Researcher: What is the starting design, and how does it sit on its target?

Modeller: It is an 84-residue helical minibinder against a response regulatory domain-containing protein from a Planctomycetaceae bacterium. Every structure and binding effect here is computed, not measured.

Target: MVTDLGDRDVSTIIVLERDSRFRGELEIEWLRTAGANRDDVVESAASVSELFGLSAGVRTGMLVVDLEMGQAEVLRLLERWDRNWPVVVIGPQETAGLEWPMRELGATAVLFEPVNPSRLVATCRRVLKQVSR

Starting design: MDELEKLYRKFVEKLAKLLDSPSPRTKDFIIRFMEAFSAYFNEFLKRVENSKNEEEKEKIEKEFEEIAEIWLKILEKKIKKLED

Computed backbone of the complex, before any changes:
Amino acid sequence: MVTDLGDRDVSTIIVLERDSRFRGELEIEWLRTAGANRDDVVESAASVSELFGLSAGVRTGMLVVDLEMGQAEVLRLLERWDRNWPVVVIGPQETAGLEWPMRELGATAVLFEPVNPSRLVATCRRVLKQVSR
Amino acid sequence: MDELEKLYRKFVEKLAKLLDSPSPRTKDFIIRFMEAFSAYFNEFLKRVENSKNEEEKEKIEKEFEEIAEIWLKILEKKIKKLED
């Protein structure tokens, strides 16, 4: 039997977004999908400073980054981000040209709007699975 | 010549220096990269044309410069890797 370490396998998803555009839909859909851990946490960070604060005490997590935070700011974040966390970036279609640099800087996946919650959750679960091997 | 076009030209000139005798694989990569970058530049050009004042225009131009510098660094690393 796998131990009760399942409580320690709580996934923390931090959404870097200015206006709560994704957190609520992501959380609802996350908890509805098969295999969801009910203790999983979805948080919003409204700034890079807040993101680093929220992530400091988290051993296992991932980022969802809204490119509307600022294109240069997100690229600089990706340059600085040194945690072993998957990063999913969401951007408007007209920023598709940034996909390649974002992936080279370490983005695990890039999604272009419109992004429905089911696709977002599927992407997030896929990238989390890749890190846990 | 406005400032955004000067920044784009500077990027292209730096890129041209990276193309000294590249392999066919590297050429293909750069062509695809330039197609994406050109489309991205056109979006910035639209934003500058629609800007309401000089302050907004300068902010957009600064953002493009920052992004272009990051992009060029990535391209330089990738080209070195492809040419190995």

On the binder's second helix, Phe29 and Phe33 rest against target Trp100, and Tyr40 reaches target Gln71 and Leu98. On its third, Ile67, Ile70, Trp71 and Ile74 cover a largely nonpolar patch including target Leu75, Pro101 and Leu105. Binder Glu66, Lys73 and Lys78 form salt bridges with target Arg76, Glu79 and Glu104, respectively.

Researcher: What does the first step, E43N+E63L, do?

Modeller: Predicted binding is essentially unchanged, so the start remains the incumbent, the best design so far. Binder Asn43 adds a hydrogen bond to target Glu94's backbone, but binder Tyr40 stops packing against target Gln71. Leucine at 63, like the glutamate, only grazes the target.

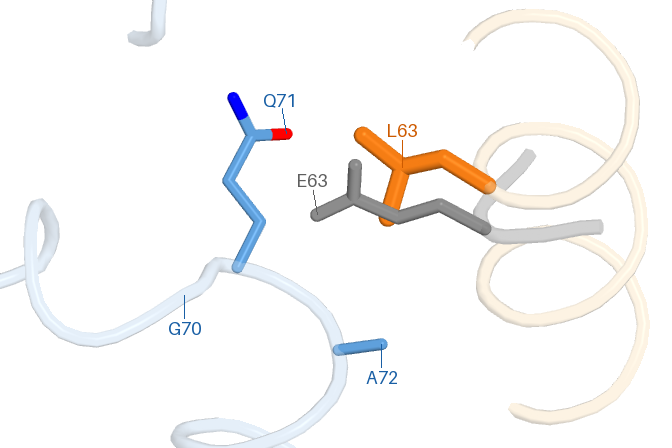
E63L near target Gly70, Gln71 and Ala72, with the old side chain gray, the new one orange and target residues blue. The close-ups each come from a single predicted structure, whose polar contacts are dashed; only those that persist from model to model count as bonds in the text.

Researcher: And F44L+I67Y+I70A?

Modeller: They are predicted to weaken binding. Binder Phe44 only brushes target Gln71, but both isoleucines lie against target Leu75. Tyrosine may crowd that patch and alanine underfill it, though no reliable pose is available to check.

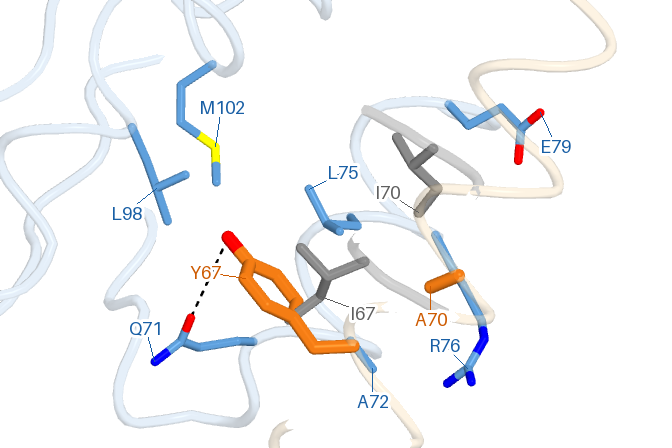
I67Y and I70A beside target Ala72, Leu75 and Glu79.

Researcher: How does Y40R+K78R fare?

Modeller: It is a poorer predicted binder, with an uncertain placement. Arginine could preserve binder Lys78's pairing with target Glu104, but replacing Tyr40 puts a charge where a ring meets target Leu98, a plausible cost.

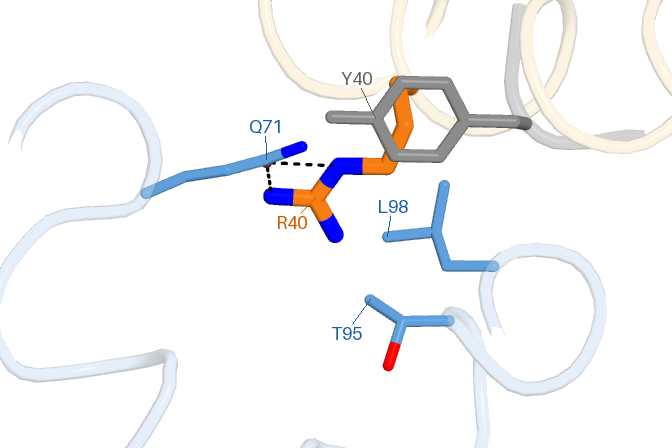
Y40R near target Gln71, Thr95 and Leu98.

Researcher: What about F29A+K73Y+K78R?

Modeller: Predicted binding is greatly reduced. The binder gives up the ring touching target Trp100 and the charge paired with target Glu79, and alters the partner of target Glu104. Without a dependable pose, the blame cannot be divided.

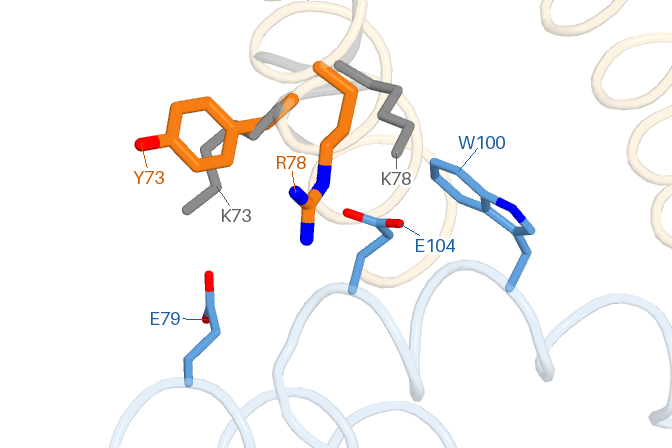
K78R and K73Y, laid onto the earlier design's pose, with target Glu79, Trp100 and Glu104.

Researcher: What comes of F29H+E43R?

Modeller: The pair is predicted to weaken binding. Histidine offers target Trp100 a more polar ring, and arginine reverses the charge beside target Glu94. That reversal looks attractive on paper, but the model cannot place this variant with confidence.

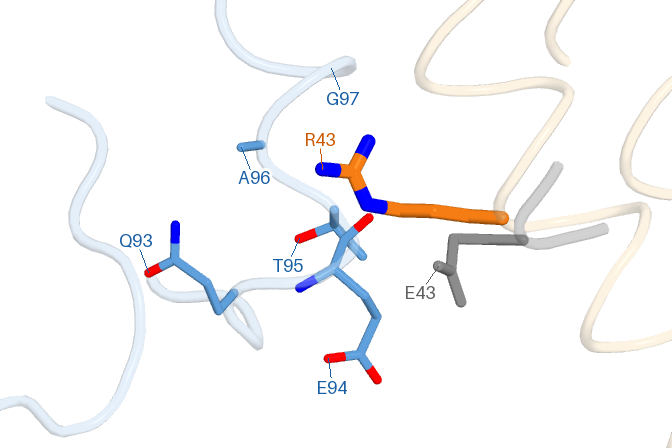
E43R beside target Glu94, Thr95 and Ala96.

Researcher: And I67F+K73G?

Modeller: This is a much poorer predicted binder, and its pose is unresolved. Phenylalanine may be too bulky against target Gln71, Ala72 and Leu75, while glycine removes the salt bridge to target Glu79 and tends to loosen helices.

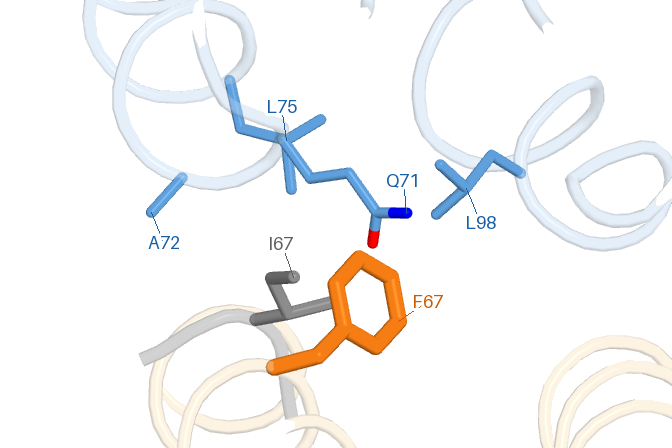
I67F among target Gln71, Ala72, Leu75 and Leu98.

Researcher: What does R32M+F33L do?

Modeller: It is predicted to strengthen binding greatly, and becomes the incumbent. Binder position 32 has no lasting target contact before or after. Leu33 keeps the phenylalanine's contact with target Trp100 but leaves Pro101. Elsewhere, binder Tyr40 reaches target Thr95, Ile70 reaches target Glu79, and Glu63 hydrogen-bonds to target Ala72's backbone. The smaller leucine may let both helices settle, although neither substitution is tested alone.

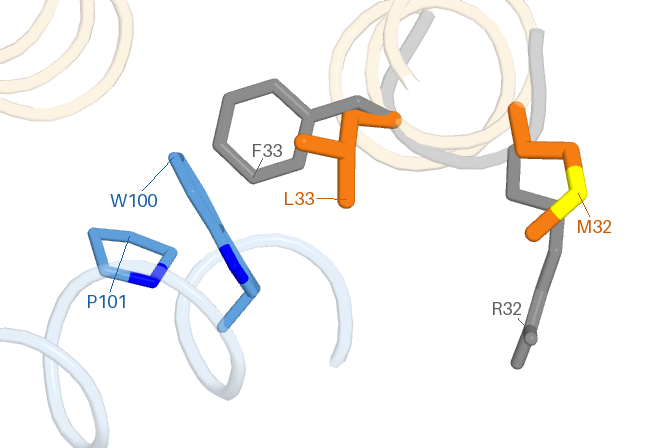
F33L and R32M with target Trp100 and Pro101.

Researcher: How does Y40Q+E43T compare with that?

Modeller: Predicted binding is reduced. Binder Thr43 still touches target Glu94, without the glutamate's like-charge repulsion. Gln40 keeps the hydrogen bond to target Gln71 and picks up Gly97, but no longer packs against Gln71 or Thr95. Losing the ring's broad surface may outweigh the charge relief.

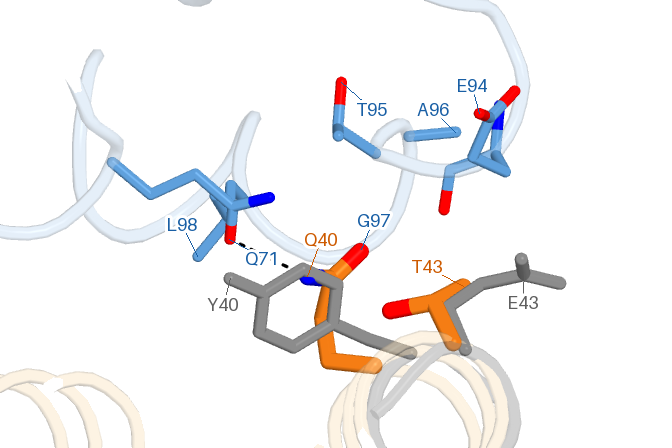
Y40Q and E43T near target Gln71, Glu94, Gly97 and Leu98.

Researcher: And F37T+E66A+W71I?

Modeller: Predicted binding is improved, making this the incumbent, with R32M+F33L retained. Binder Phe37 hardly reaches target Gly97, whereas Thr37 hydrogen-bonds to both that backbone and target Trp100. Binder Leu33's backbone also bonds to Trp100, and Tyr40 gains target Gly97. Binder Ile71 covers target Trp100 and Pro101 as the tryptophan did, while Ala66 surrenders the salt bridge to target Arg76. Smaller side chains may make room for the new hydrogen bonds, but the credit belongs to the set.

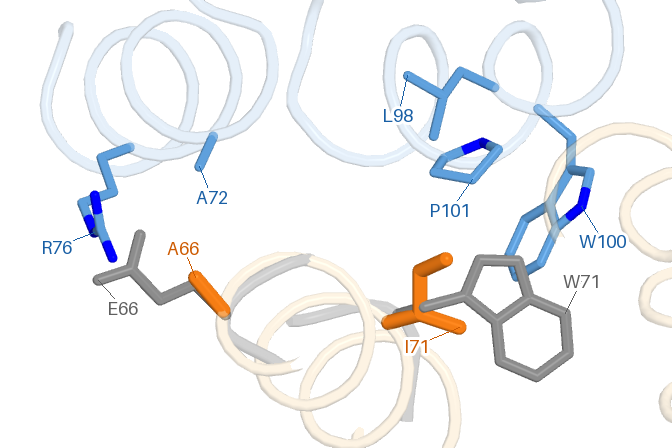
W71I and E66A with target Ala72, Arg76, Trp100 and Pro101.

Researcher: What happens with Y40Q+I71F?

Modeller: They are predicted to weaken binding sharply. Binder Gln40 still bonds to target Gln71, but its packing shrinks to Leu98. Binder Phe71 shifts from target Trp100 toward Leu98, and the hydrogen bonds from binder Leu33 and Thr37 disappear, suggesting a disturbed fit around Trp100.

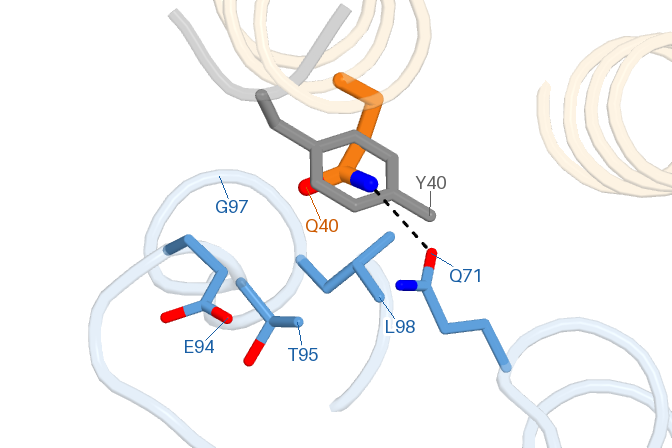
Y40Q near target Gln71, Thr95, Gly97 and Leu98.

Researcher: And L33A+M34A+I67L?

Modeller: The result is a far poorer predicted binder. Binder Leu67 keeps the isoleucine's partners, and Ala33 still touches target Trp100, while Ala34 loses a marginal contact there. Binder Thr37's hydrogen bonds vanish, perhaps because the alanines give that tryptophan too little support.

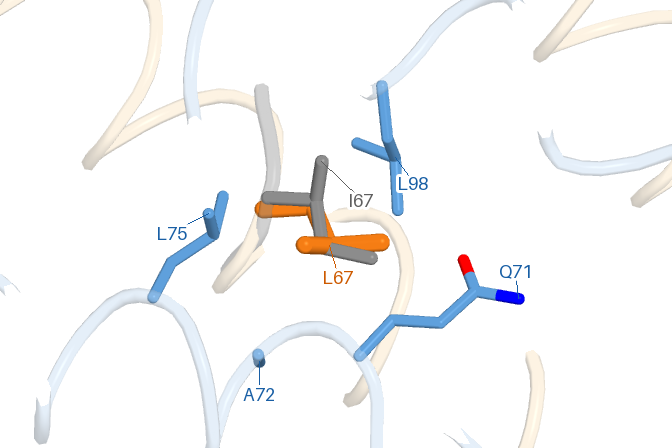
I67L among target Gln71, Ala72, Leu75 and Leu98.

Researcher: What about I67A+I71F?

Modeller: Predicted binding is greatly reduced, with no trustworthy pose. Alanine offers target Ala72 and Leu75 less surface, while phenylalanine adds bulk by target Trp100 and Pro101. Either could spoil the fit.

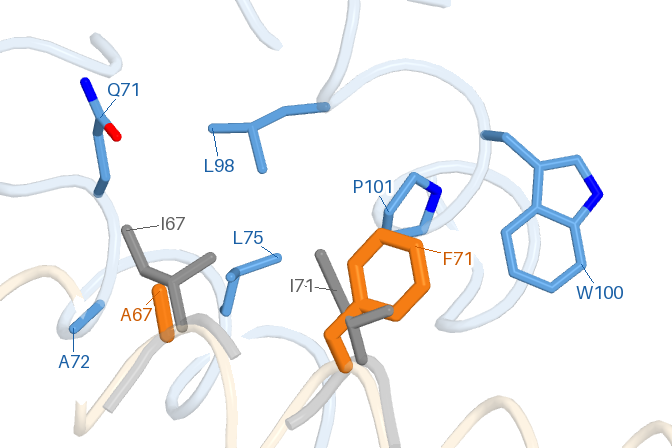
I67A and I71F with target Ala72, Leu75, Trp100 and Pro101.

Researcher: How does M34L+T37R fare?

Modeller: It is predicted to weaken binding substantially. Binder Leu34 loses the methionine's faint touch on target Trp100. Arg37 lies against that tryptophan but makes neither of the threonine's hydrogen bonds, probably being too long for that geometry. Binder Tyr40 also leaves target Thr95.

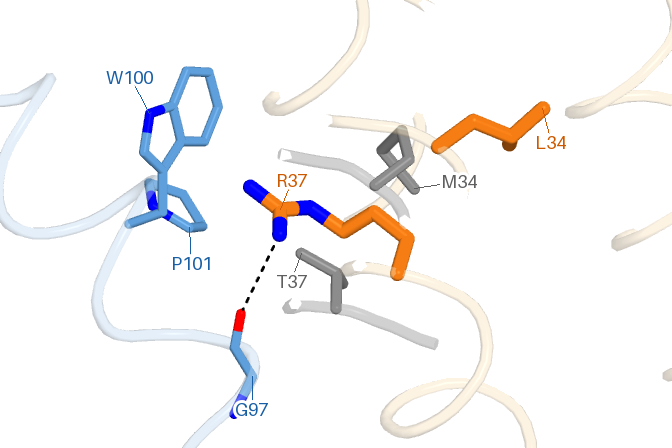
T37R and M34L near target Gly97, Trp100 and Pro101.

Researcher: And L33T+I71M+L75Y?

Modeller: This is a poorer predicted binder. Binder Thr33 and Tyr75 touch target Trp100 as the leucines do, but Met71 keeps only target Pro101. Binder Thr37's hydrogen bonds are gone, so touching the tryptophan may not suffice to position it.

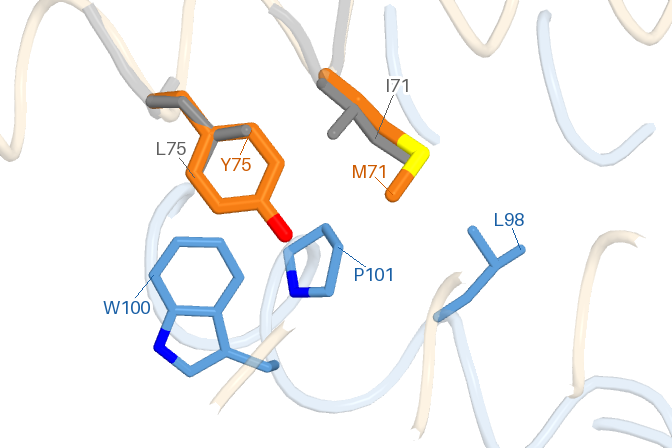
I71M and L75Y with target Leu98, Trp100 and Pro101.

Researcher: What does L33V+E43N do?

Modeller: Predicted binding is markedly reduced. Binder Val33 and Asn43 keep their packing on target Trp100 and Glu94, respectively, but the hydrogen bonds from positions 33 and 37 are lost. E43N appeared earlier in a neutral step, which tentatively points to the shorter valine.

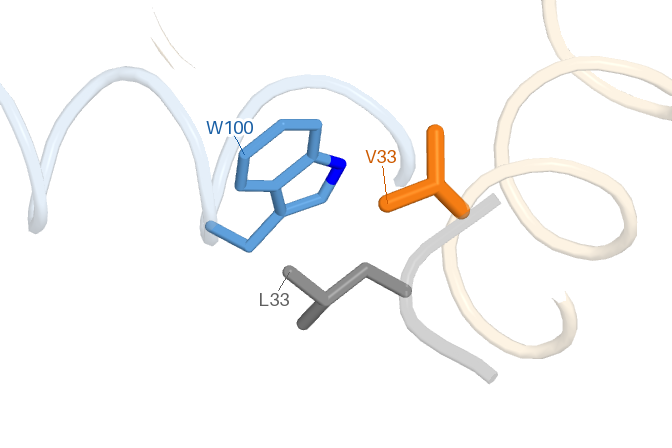
L33V beside target Trp100.

Researcher: And Y40Q+I74V?

Modeller: They make a much poorer predicted binder. Binder Gln40 keeps its hydrogen bond but loses packing on target Gln71 and Thr95, and Val74 trades target Pro101 for Trp100. The hydrogen bonds from binder Leu33 and Thr37 also go, possibly because the helices shift.

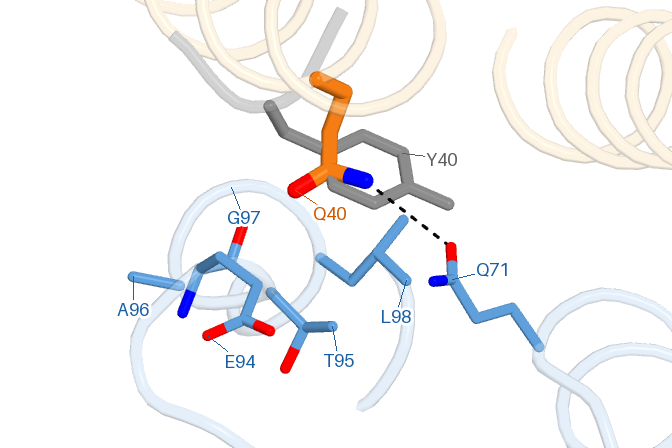
Y40Q with target Gln71, Thr95, Gly97 and Leu98.

Researcher: What comes of L33I+Y40T+I71E?

Modeller: Predicted binding is about unchanged, and the incumbent stays. Binder Ile33 and Glu71 keep their predecessors' packing, but Thr40 scarcely reaches the target and Thr37's hydrogen bonds vanish. Binder Phe29 and Met32 now meet target Trp100, which may compensate, though the contacts do not really explain this result.

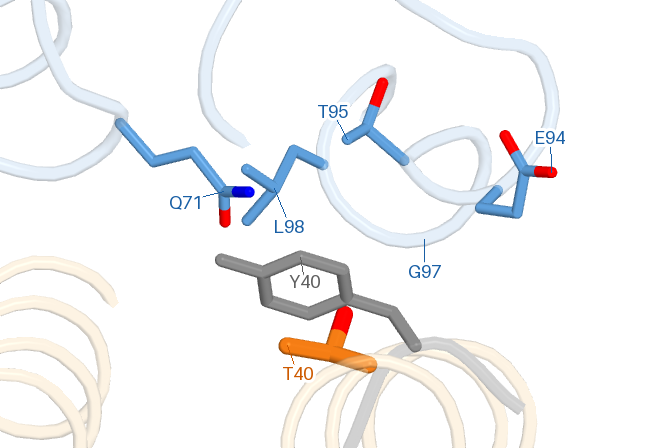
Y40T near target Gln71, Gly97 and Leu98.

Researcher: And F29A+A36S?

Modeller: Predicted binding is effectively unchanged, so neither is carried forward. Binder Phe29 has no persistent target contact in the incumbent, so alanine has little to lose. Ser36, like the alanine it replaces, only skims target Gly97 and Trp100.

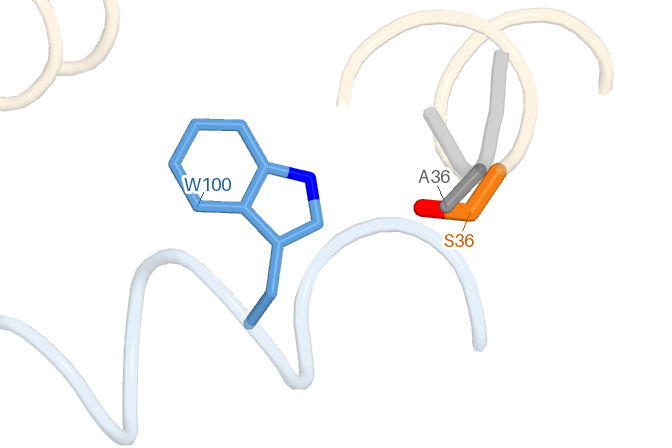
A36S beside target Trp100.

Researcher: Which design is best overall?

Modeller: The one carrying R32M+F33L+F37T+E66A+W71I. It is a far better predicted binder than the start, and its interface is modelled with confidence.

Final design: MDELEKLYRKFVEKLAKLLDSPSPRTKDFIIMLMEATSAYFNEFLKRVENSKNEEEKEKIEKEFEAIAEIILKILEKKIKKLED

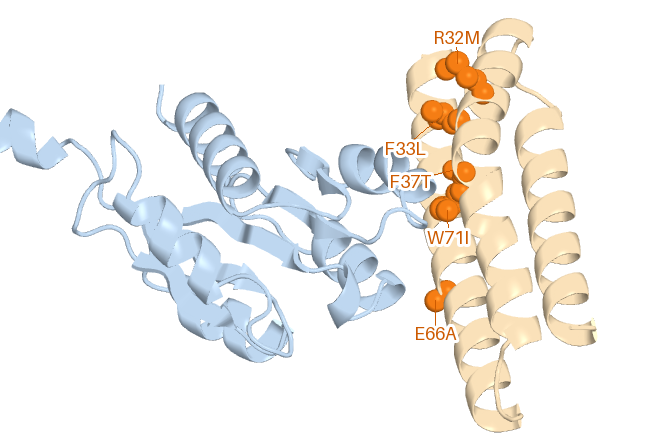
The final complex, with the target pale blue, the binder pale orange and side chains that differ from the start as orange spheres.

Researcher: What does this target want from a binder?

Modeller: The predictions favor medium-sized aliphatic side chains around target Trp100 and Pro101, supplied by binder Leu33, Ile71, Ile74 and Leu75. They favor a small polar residue at binder 37, with threonine bonding to target Trp100 and the Gly97 backbone, and tyrosine at 40, spanning target Gln71 to Leu98. Binder Ile67 and Ile70 cover target Leu75. At the edges, binder Glu63 bonds to target Gln71's backbone and Lys78 pairs with target Glu104, while the salt bridge to target Arg76 appears dispensable.

They disfavor aromatic rings or alanine at binder 67, phenylalanine at 71, residues smaller than leucine at 33, arginine at 37, and glutamine or arginine at 40. These preferences are inferred from combined substitutions, and one variant holds level without Tyr40 or Thr37's hydrogen bonds, so other arrangements may also suit this surface.